# A nanobody against a partly nonpolar, partly charged helical surface

A surface that mixes leucines and alanines with charged residues poses a problem of balance: a binder must cover the nonpolar patches without stripping water from charges it cannot pair. The target here, a DUF433 domain-containing protein from Gammaproteobacteria, presents such a surface, and the binder is a 120-residue nanobody.

Target sequence: MQEDQLLKRITVDPAMFGGKPIIRGRRLAVEHVLGMLAAGDDIETLLEGYPWLQREDVLACLAHAHAPSQPANSNPTPNASESNPWK

Starting nanobody: EVQLVESGGGLVQAGGSLRLSCAASGFTVSKAVSYWYRQAPGKEREWVAAILRKGQPFYADSVKGRFTISRDNSKNTVYLQMNSLKPEDTAVYYCNVLRASSPFGFSSYWGQGTQVTVSS

Backbone model:
């Protein structure tokens, strides 16, 4: 799966999670997926917990993550506005 | 204190190989998701590879088949084996880890980066 096609799966809705990056307009943010992976869930567990979620959606989260760099131990903010220096 | 120290970068001819290391301290690397990113001059930072806590690896299409991410838990270190290097692989390579910090949150930590230069 090419990265450009994967990243199209990441969308923004200002009414959801304050405009944080979400997956294909659904109520699940990129940071939620990354948090579950960091907590030790594997991809199969995520797919079981969200039947609509596709493997490519998880790959998109991995490819999208960390656009804005933060100092060590800071909370990540993978907001869709990360490429906008005004936010 | 969490620290990540990358090493193994350098100058190499196209077709060559390098092995990057990310030595971690202040946490157990097997309890985090580990990544490699890279950034070429004037370009946006680009994801390269990830290794999940259970050891599942994932790769960007541009490096799949040439790069291998791995982890040695006894040395608390993450590796990136880079084979068949191309001039397009020239970048600063960054190690990054995610550790759980709340039900759906995480803390992100970055290393300082190591330069990889591939000459034609």
């Amino acid at each position: 799966m090419q990265e450009d096609q994967l990243l199209k799966r990441i969308t923004v809705d200002p009414a959801m999670f304050g405009g944080k990056p979400i997956i294909r307009g659904r109520r699940l943010a990129v940071e939620h997926v990354l948090g579950m992976l960091a907590a030790g869930d594997d991809i199969e567990t995520l797919l079981e917990g969200y039947p609509w979620l596709q493997r490519e959606d998880v790959l998109a989260c991995l490819a999208h993550a960390h656009a804005p760099s933060q100092p060590a131990n800071s909370n990540p903010t993978p907001n869709a506005s990360e490429s906008n220096p005004w936010k | 204190e969490v620290q990540l120290v990358e090493s193994g970068g350098g100058l190499v001819q196209a077709g060559g190989s390098l092995r990057l290391s990310c030595a971690a301290s202040g946490f157990t690397v097997s309890k985090a998701v580990s990544y490699w990113y890279r950034q070429a001059p004037g370009k946006e930072r680009e994801w390269v590879a990830a290794i999940l806590r259970k050891g599942q690896p994932f790769y960007a299409d541009s490096v799949k088949g040439r790069f291998t991410i791995s982890r040695d838990n006894s040395k608390n270190t993450v590796y990136l084996q880079m084979n068949s290097l191309k001039p397009e692989d020239t970048a600063v390579y960054y190690c990054n880890v995610l550790r759980a910090s709340s039900p759906f949150g995480f803390s992100s930590y970055w290393g300082q980066g190591t330069q990889v230069t591939v000459s034609s």

Nothing here is measured in a laboratory; structures and outcomes alike are computed. Numbering runs sequentially along each chain rather than following an antibody scheme. Mutations are always in the binder, and each step is compared with the baseline, the best design up to that point.

## 1. Phe58→Gln

Phe58, in CDR2, rests against the target's Ile43, Leu59 and Leu62. Grafting glutamine onto this position loosens the predicted grip. No reliable pose emerges, but a polar amide is probably a poor partner for these aliphatic side chains.

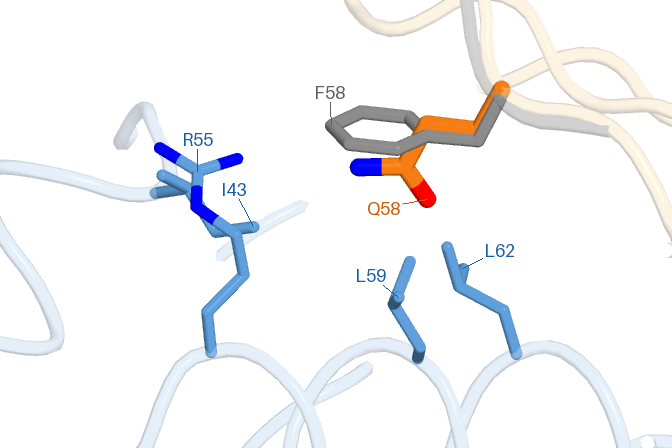
Phe58→Gln overlaid on the earlier pose near Ile43, Leu59 and Leu62, with the old side chain gray, the new one orange and target residues blue. Only one of the repeated predictions is pictured each time, with dashes for its possible hydrogen bonds; only those that persist from model to model count as bonds in the text.

## 2. Leu52→Arg/Tyr109→Arg

Leu52, also in CDR2, packs against the target's Leu37, while Tyr109 in CDR3 has no stable partner. With both arginines, predicted affinity falls. The binder cannot be placed with confidence; a charge on the nonpolar patch may be costly, though the two mutations are not separated.

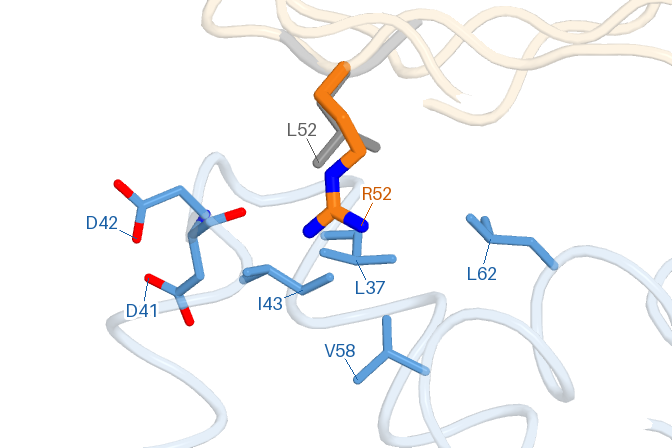
Leu52→Arg overlaid on the earlier pose near the target's Leu37, Asp42 and Ile43.

## 3. Leu52→Phe/Ala100→Val/Tyr109→Gly

Leu52 meets the target's Leu37, Ala100 in CDR3 lies against its Ala38 and Ala39, and Tyr109 makes no steady contact. Carrying these mutations, the modelled complex appears less stable than the baseline. The pose is again uncertain, so crowding by the larger residues at 52 and 100 remains conjecture.

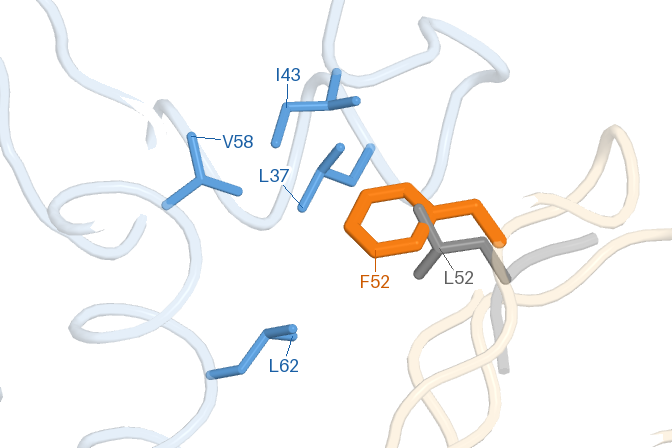
Leu52→Phe near the target's Leu37, Ile43 and Leu62.

## 4. Gly105→Trp

Gly105, in CDR3, only grazes the target's Gly35. Once tryptophan is introduced, the nanobody is predicted to become a weaker binder. No dependable pose is found; the indole may lack room, or the loop may need glycine's backbone freedom.

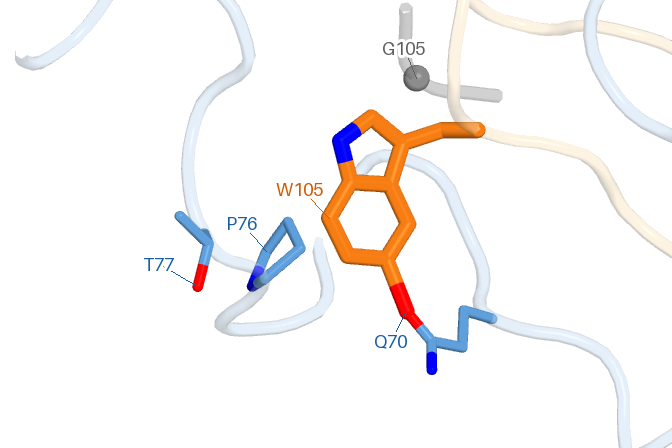
Gly105→Trp with the target's Gln70, Pro76 and Thr77.

## 5. Ser101→Arg

Ser101, in CDR3, has no lasting contact with the target. In the arginine variant, predicted recognition is better, and this design becomes the baseline. The pose shifts, yet Arg101 finds no steady partner either, so direct contacts do not explain the gain.

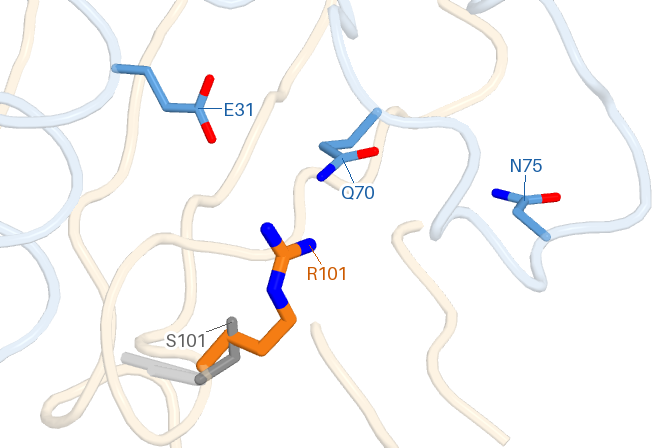
Ser101→Arg with the target's Glu31, Gln70 and Asn75.

## 6. Gln56→Glu/Arg99→Ile

Gln56 in CDR2 brushes the target's Asp42, Ile43 and Glu44, and Arg99 in CDR3 brushes its Ala38. Grafting the pair onto the baseline improves the predicted grip, and both are retained.

In the shifted pose, Glu56 forms a salt bridge with the target's Arg55, which the binder's Phe58 now also packs against. Ile99 remains marginal. Charge pairing is the likelier explanation, although neither mutation is tested alone.

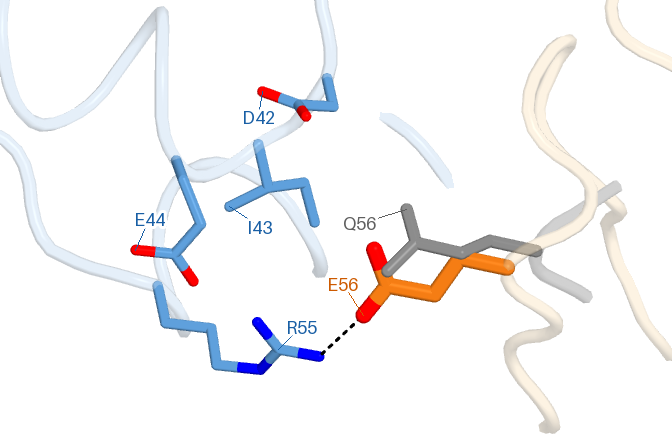
Gln56→Glu with the target's Asp42, Glu44 and Arg55.

## 7. Tyr35→Leu/Leu98→Arg

Tyr35 in CDR1 packs on the target's Leu62, and Leu98 in CDR3 on its Leu34. With these mutations, predicted affinity falls sharply.

As the binder moves, Leu35 scarcely reaches Leu62, and Arg98 gives up Leu34 for a hydrogen bond to the target's Ala65 backbone. Framework Tyr37 gains a hydrogen bond to the Leu62 backbone, but the new polar contacts may not repay the lost packing.

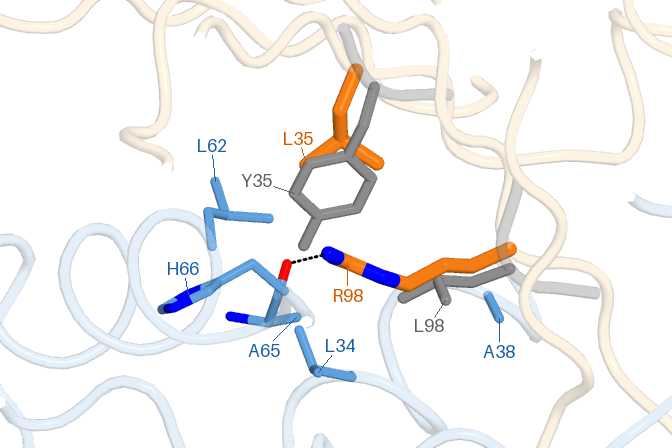
Tyr35→Leu/Leu98→Arg with the target's Leu34, Leu62 and Ala65.

## 8. Pro57→Thr/Phe58→Leu/Leu98→Arg

Pro57 in CDR2 has no steady partner, Phe58 covers the target's Ile43, Arg55, Leu59 and Leu62, and Leu98 meets its Leu34. Carrying all three mutations, the modelled complex appears much less stable.

Thr57 stays free, Leu58 keeps the aliphatic contacts but not Arg55, and the binder's Lys54 loses its salt bridge to the target's Asp42. Arg98 again leaves Leu34, a loss shared with step 7 that may contribute to both results.

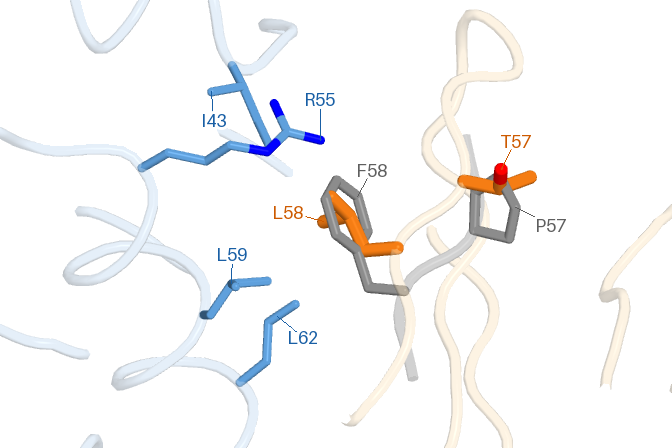
Pro57→Thr/Phe58→Leu with the target's Ile43, Arg55, Leu59 and Leu62.

## 9. Ile99→Thr/Tyr109→Glu

Ile99 lightly touches the target's Ala38, and Tyr109 is unengaged. Once both mutations are introduced, the nanobody is expected to bind more weakly. Thr99 keeps the faint contact, and Glu109 skims the target's Ala80, Ser81 and Ser83. The pose shifts, but the contacts offer no clear cause.

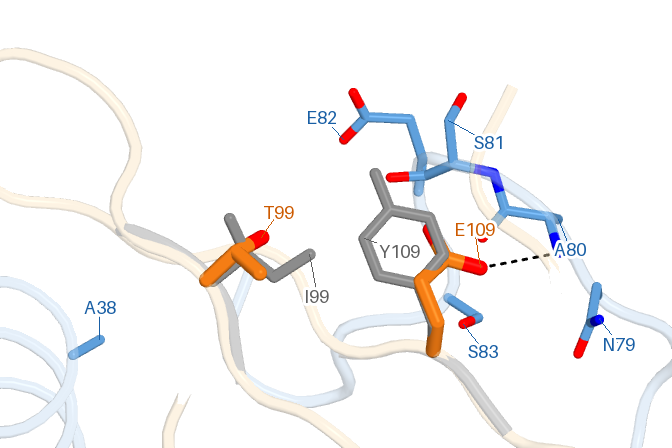
Ile99→Thr/Tyr109→Glu near the target's Ala38, Ala80 and Ser83, with the old binder overlaid on the new pose.

## 10. Leu52→Thr/Asn96→Val/Ser102→Gly

Leu52 packs on the target's Leu37; in CDR3, Asn96 just reaches the target's His66 and Ser102 has no stable contact. In this variant, predicted recognition is far poorer.

None of the new residues engages the target steadily, and threonine is probably too short to cover Leu37. Charged, aromatic and small replacements at 52 all accompany losses, suggesting a preference for leucine, though none is isolated.

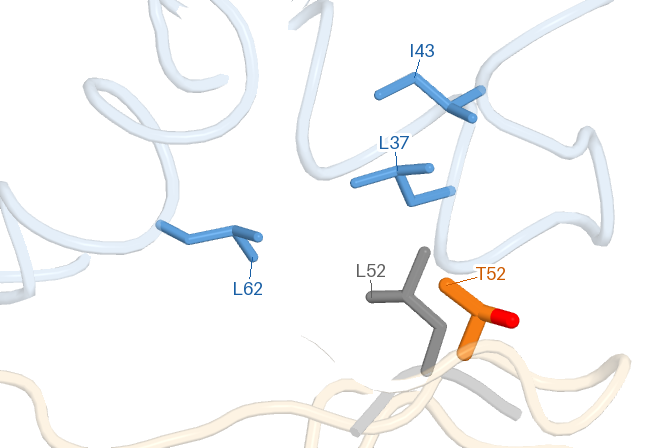
Leu52→Thr with the target's Leu37, Ile43 and Leu62.

## 11. Tyr35→Leu/Pro57→Thr/Phe104→Gly

Tyr35 rests on the target's Leu62, whereas Pro57 and the CDR3 residue Phe104 have no steady partners in the baseline. Grafting these mutations on improves the predicted grip, and all three are carried forward.

Leu35 only grazes Leu62, and Thr57 and Gly104 stay free. The binder resettles, however: Tyr37 hydrogen-bonds to the Leu62 backbone and Phe106 packs on the target's Gly35, while the Lys54 salt bridge is lost. The benefit plausibly lies in this repositioning. Leu35 and Thr57 each appeared in an earlier loss, so neither is invariably harmful.

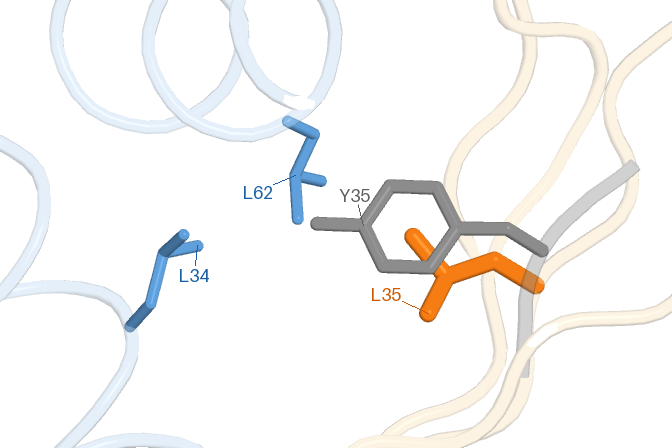
Tyr35→Leu with the target's Leu34 and Leu62.

## 12. Arg53→Asn/Ala100→Phe/Phe106→Leu

Arg53 in CDR2 hydrogen-bonds to the backbone of the target's Ala38 and Ala39. Ala100 sits on Ala38, and Phe106 spans the target's Glu31, Leu34, Gly35, Ala38 and Trp86. With the three mutations, predicted affinity falls.

Asn53 keeps the bond to Ala38 but not to Ala39, and Leu106 loses Glu31 and Ala38. Phe100 spreads over Gly35, Ala38 and Ala39, apparently without making up for the shorter reach of the other two.

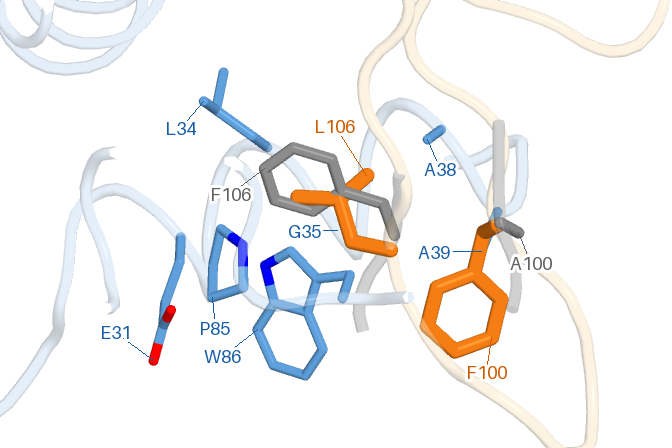
Ala100→Phe/Phe106→Leu with the target's Glu31, Leu34, Gly35 and Ala38.

## 13. Leu35→Tyr/Leu98→Ile

Leu35 grazes the target's Leu62, and Leu98 packs on its Leu34. Carrying the restored tyrosine and the isoleucine, the modelled complex appears far less stable.

Tyr35 regains Leu62, Ile98 meets both Leu34 and Ala38, and the Lys54 salt bridge returns, but Phe106 leaves the target's Gly35. Added contacts thus need not help; the pair may undo the seating reached in step 11.

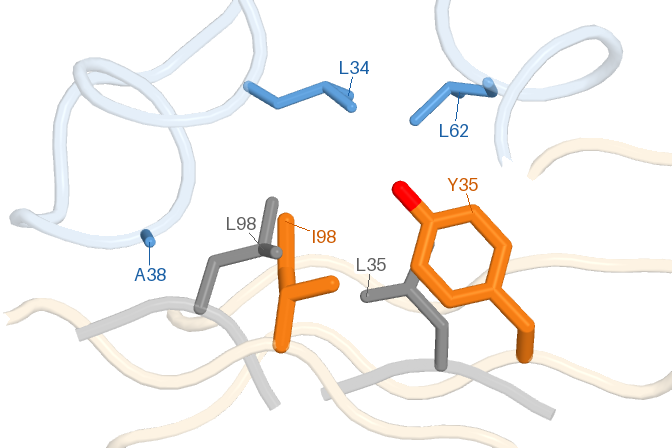
Leu35→Tyr/Leu98→Ile with the target's Leu34, Ala38 and Leu62.

## 14. Ser107→Gly

Ser107, in CDR3, makes no persistent contact. Once glycine is introduced, the nanobody is predicted to bind about as tightly as before, and the baseline stands. Gly107 is equally unengaged, suggesting that the hydroxyl contributes little, although a shift brings the binder's Glu56 near the target's like-charged Glu44.

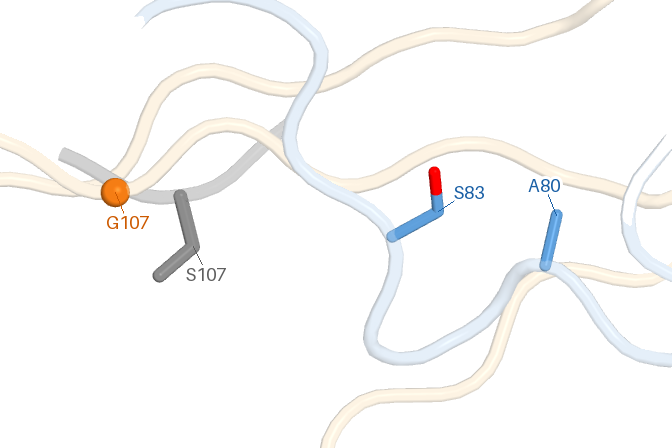
Ser107→Gly with the target's Ala80 and Ser83.

## 15. Val33→Tyr

Val33, in CDR1, packs against the target's Leu37. In the tyrosine variant, predicted recognition is far poorer. No trustworthy pose remains, most likely because a space suited to valine cannot take a phenol ring.

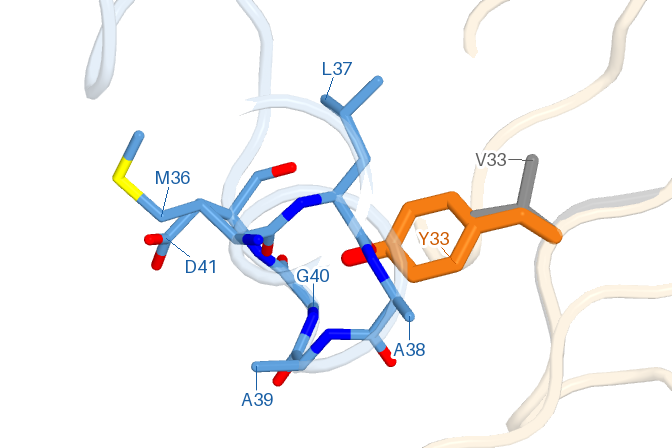
Val33→Tyr overlaid on the earlier pose near the target's Leu37, Ala38 and Asp41.

## 16. Leu98→Phe/Arg101→Glu/Ser108→Phe

Leu98 contacts the target's Leu34, while Arg101 and Ser108, also in CDR3, lack steady partners. Grafting this set onto the baseline loosens the predicted grip.

Phe98 extends from Leu34 to the target's Leu62 and Ala65, Phe108 meets Ala65 and Asn84, and Glu101 stays free. The rings may displace the binder, or reversing the charge at 101 may forfeit the gain of step 5.

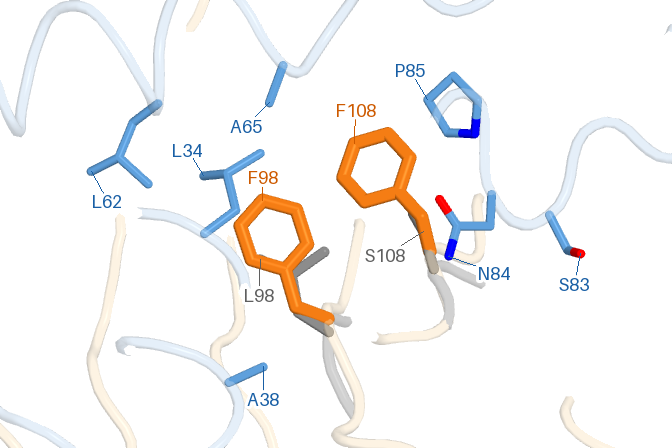
Leu98→Phe/Ser108→Phe with the target's Leu34, Leu62, Ala65 and Asn84.

## 17. Phe58→Leu

Phe58 lies across the target's Ile43, Arg55, Leu59 and Leu62. With leucine as the only change, predicted affinity rises, and the variant becomes the baseline.

Leu58 keeps Ile43 and Leu59, and framework Trp47 now packs on Leu59 too, although Glu56 nears the target's like-charged Asp42. Unlike glutamine, leucine stays nonpolar, and its smaller size probably lets Trp47 approach. Its poor showing in step 8 presumably reflects the other mutations or the earlier baseline.

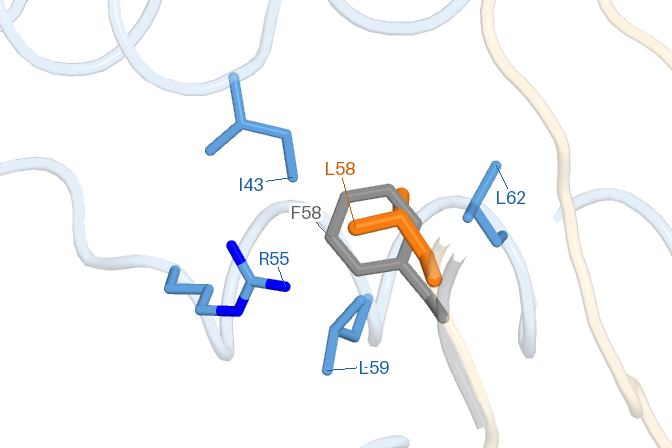
Phe58→Leu with the target's Ile43, Arg55, Leu59 and Leu62.

## 18. Leu98→Arg

Leu98 still packs on the target's Leu34. Carrying arginine here, the modelled complex appears about as stable as the baseline, which is kept.

Arg98 hydrogen-bonds to the target's Ala65 backbone while holding Leu34, and the binder's Asp61 loses the target's Met1. Keeping Leu34 covered, unlike in steps 7 and 8, may explain why arginine is tolerated.

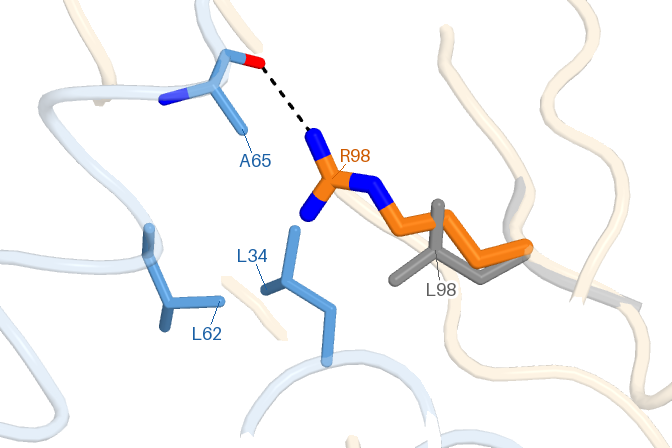
Leu98→Arg near the target's Leu34, Leu62 and Ala65, with the old binder overlaid on the new pose.

## The resulting design

The best design, from step 17, carries Tyr35→Leu/Gln56→Glu/Pro57→Thr/Phe58→Leu/Arg99→Ile/Ser101→Arg/Phe104→Gly. It is predicted to bind far better than the start, with a confidently modelled interface.

Final nanobody: EVQLVESGGGLVQAGGSLRLSCAASGFTVSKAVSLWYRQAPGKEREWVAAILRKGETLYADSVKGRFTISRDNSKNTVYLQMNSLKPEDTAVYYCNVLIARSPGGFSSYWGQGTQVTVSS

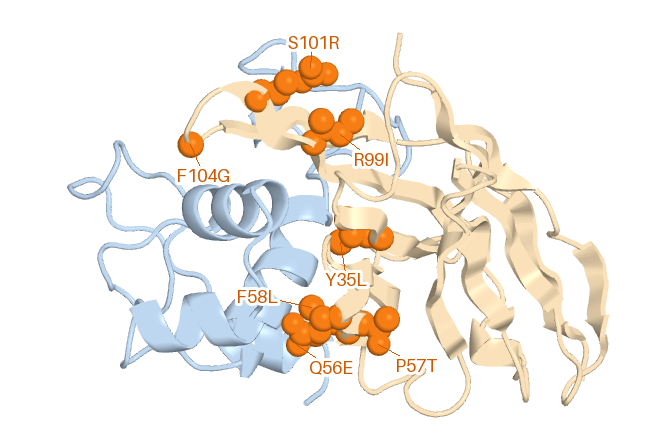
The final complex, with the target pale blue, the binder pale orange and side chains that differ from the start as orange spheres.

## What the target asks of a binder

The predictions favor moderately sized nonpolar side chains against the target's helices: Val33 and Leu52 on Leu37, Leu58 on Ile43 and Leu59, and leucine or a suitably placed arginine at 98 on Leu34. The binder's aromatics complete the cover, with Phe106 over Leu34 and Gly35, Trp47 on Leu59 and Leu62, and Tyr37 and Trp110 on His66.

The favored polar contacts join the binder's Arg53 to the target's Ala38 and Ala39 backbone, Glu56 to Arg55, and Tyr37 to the Leu62 backbone. Arginine at 101 is also preferred to serine, for no visible reason.

The predictions disfavor bulky rings at binder positions 33 and 105, glutamine at 58 and, less certainly, replacing Leu52 or uncovering the target's Leu34. Overall, they appear to reward how well the binder sits more than how much it touches.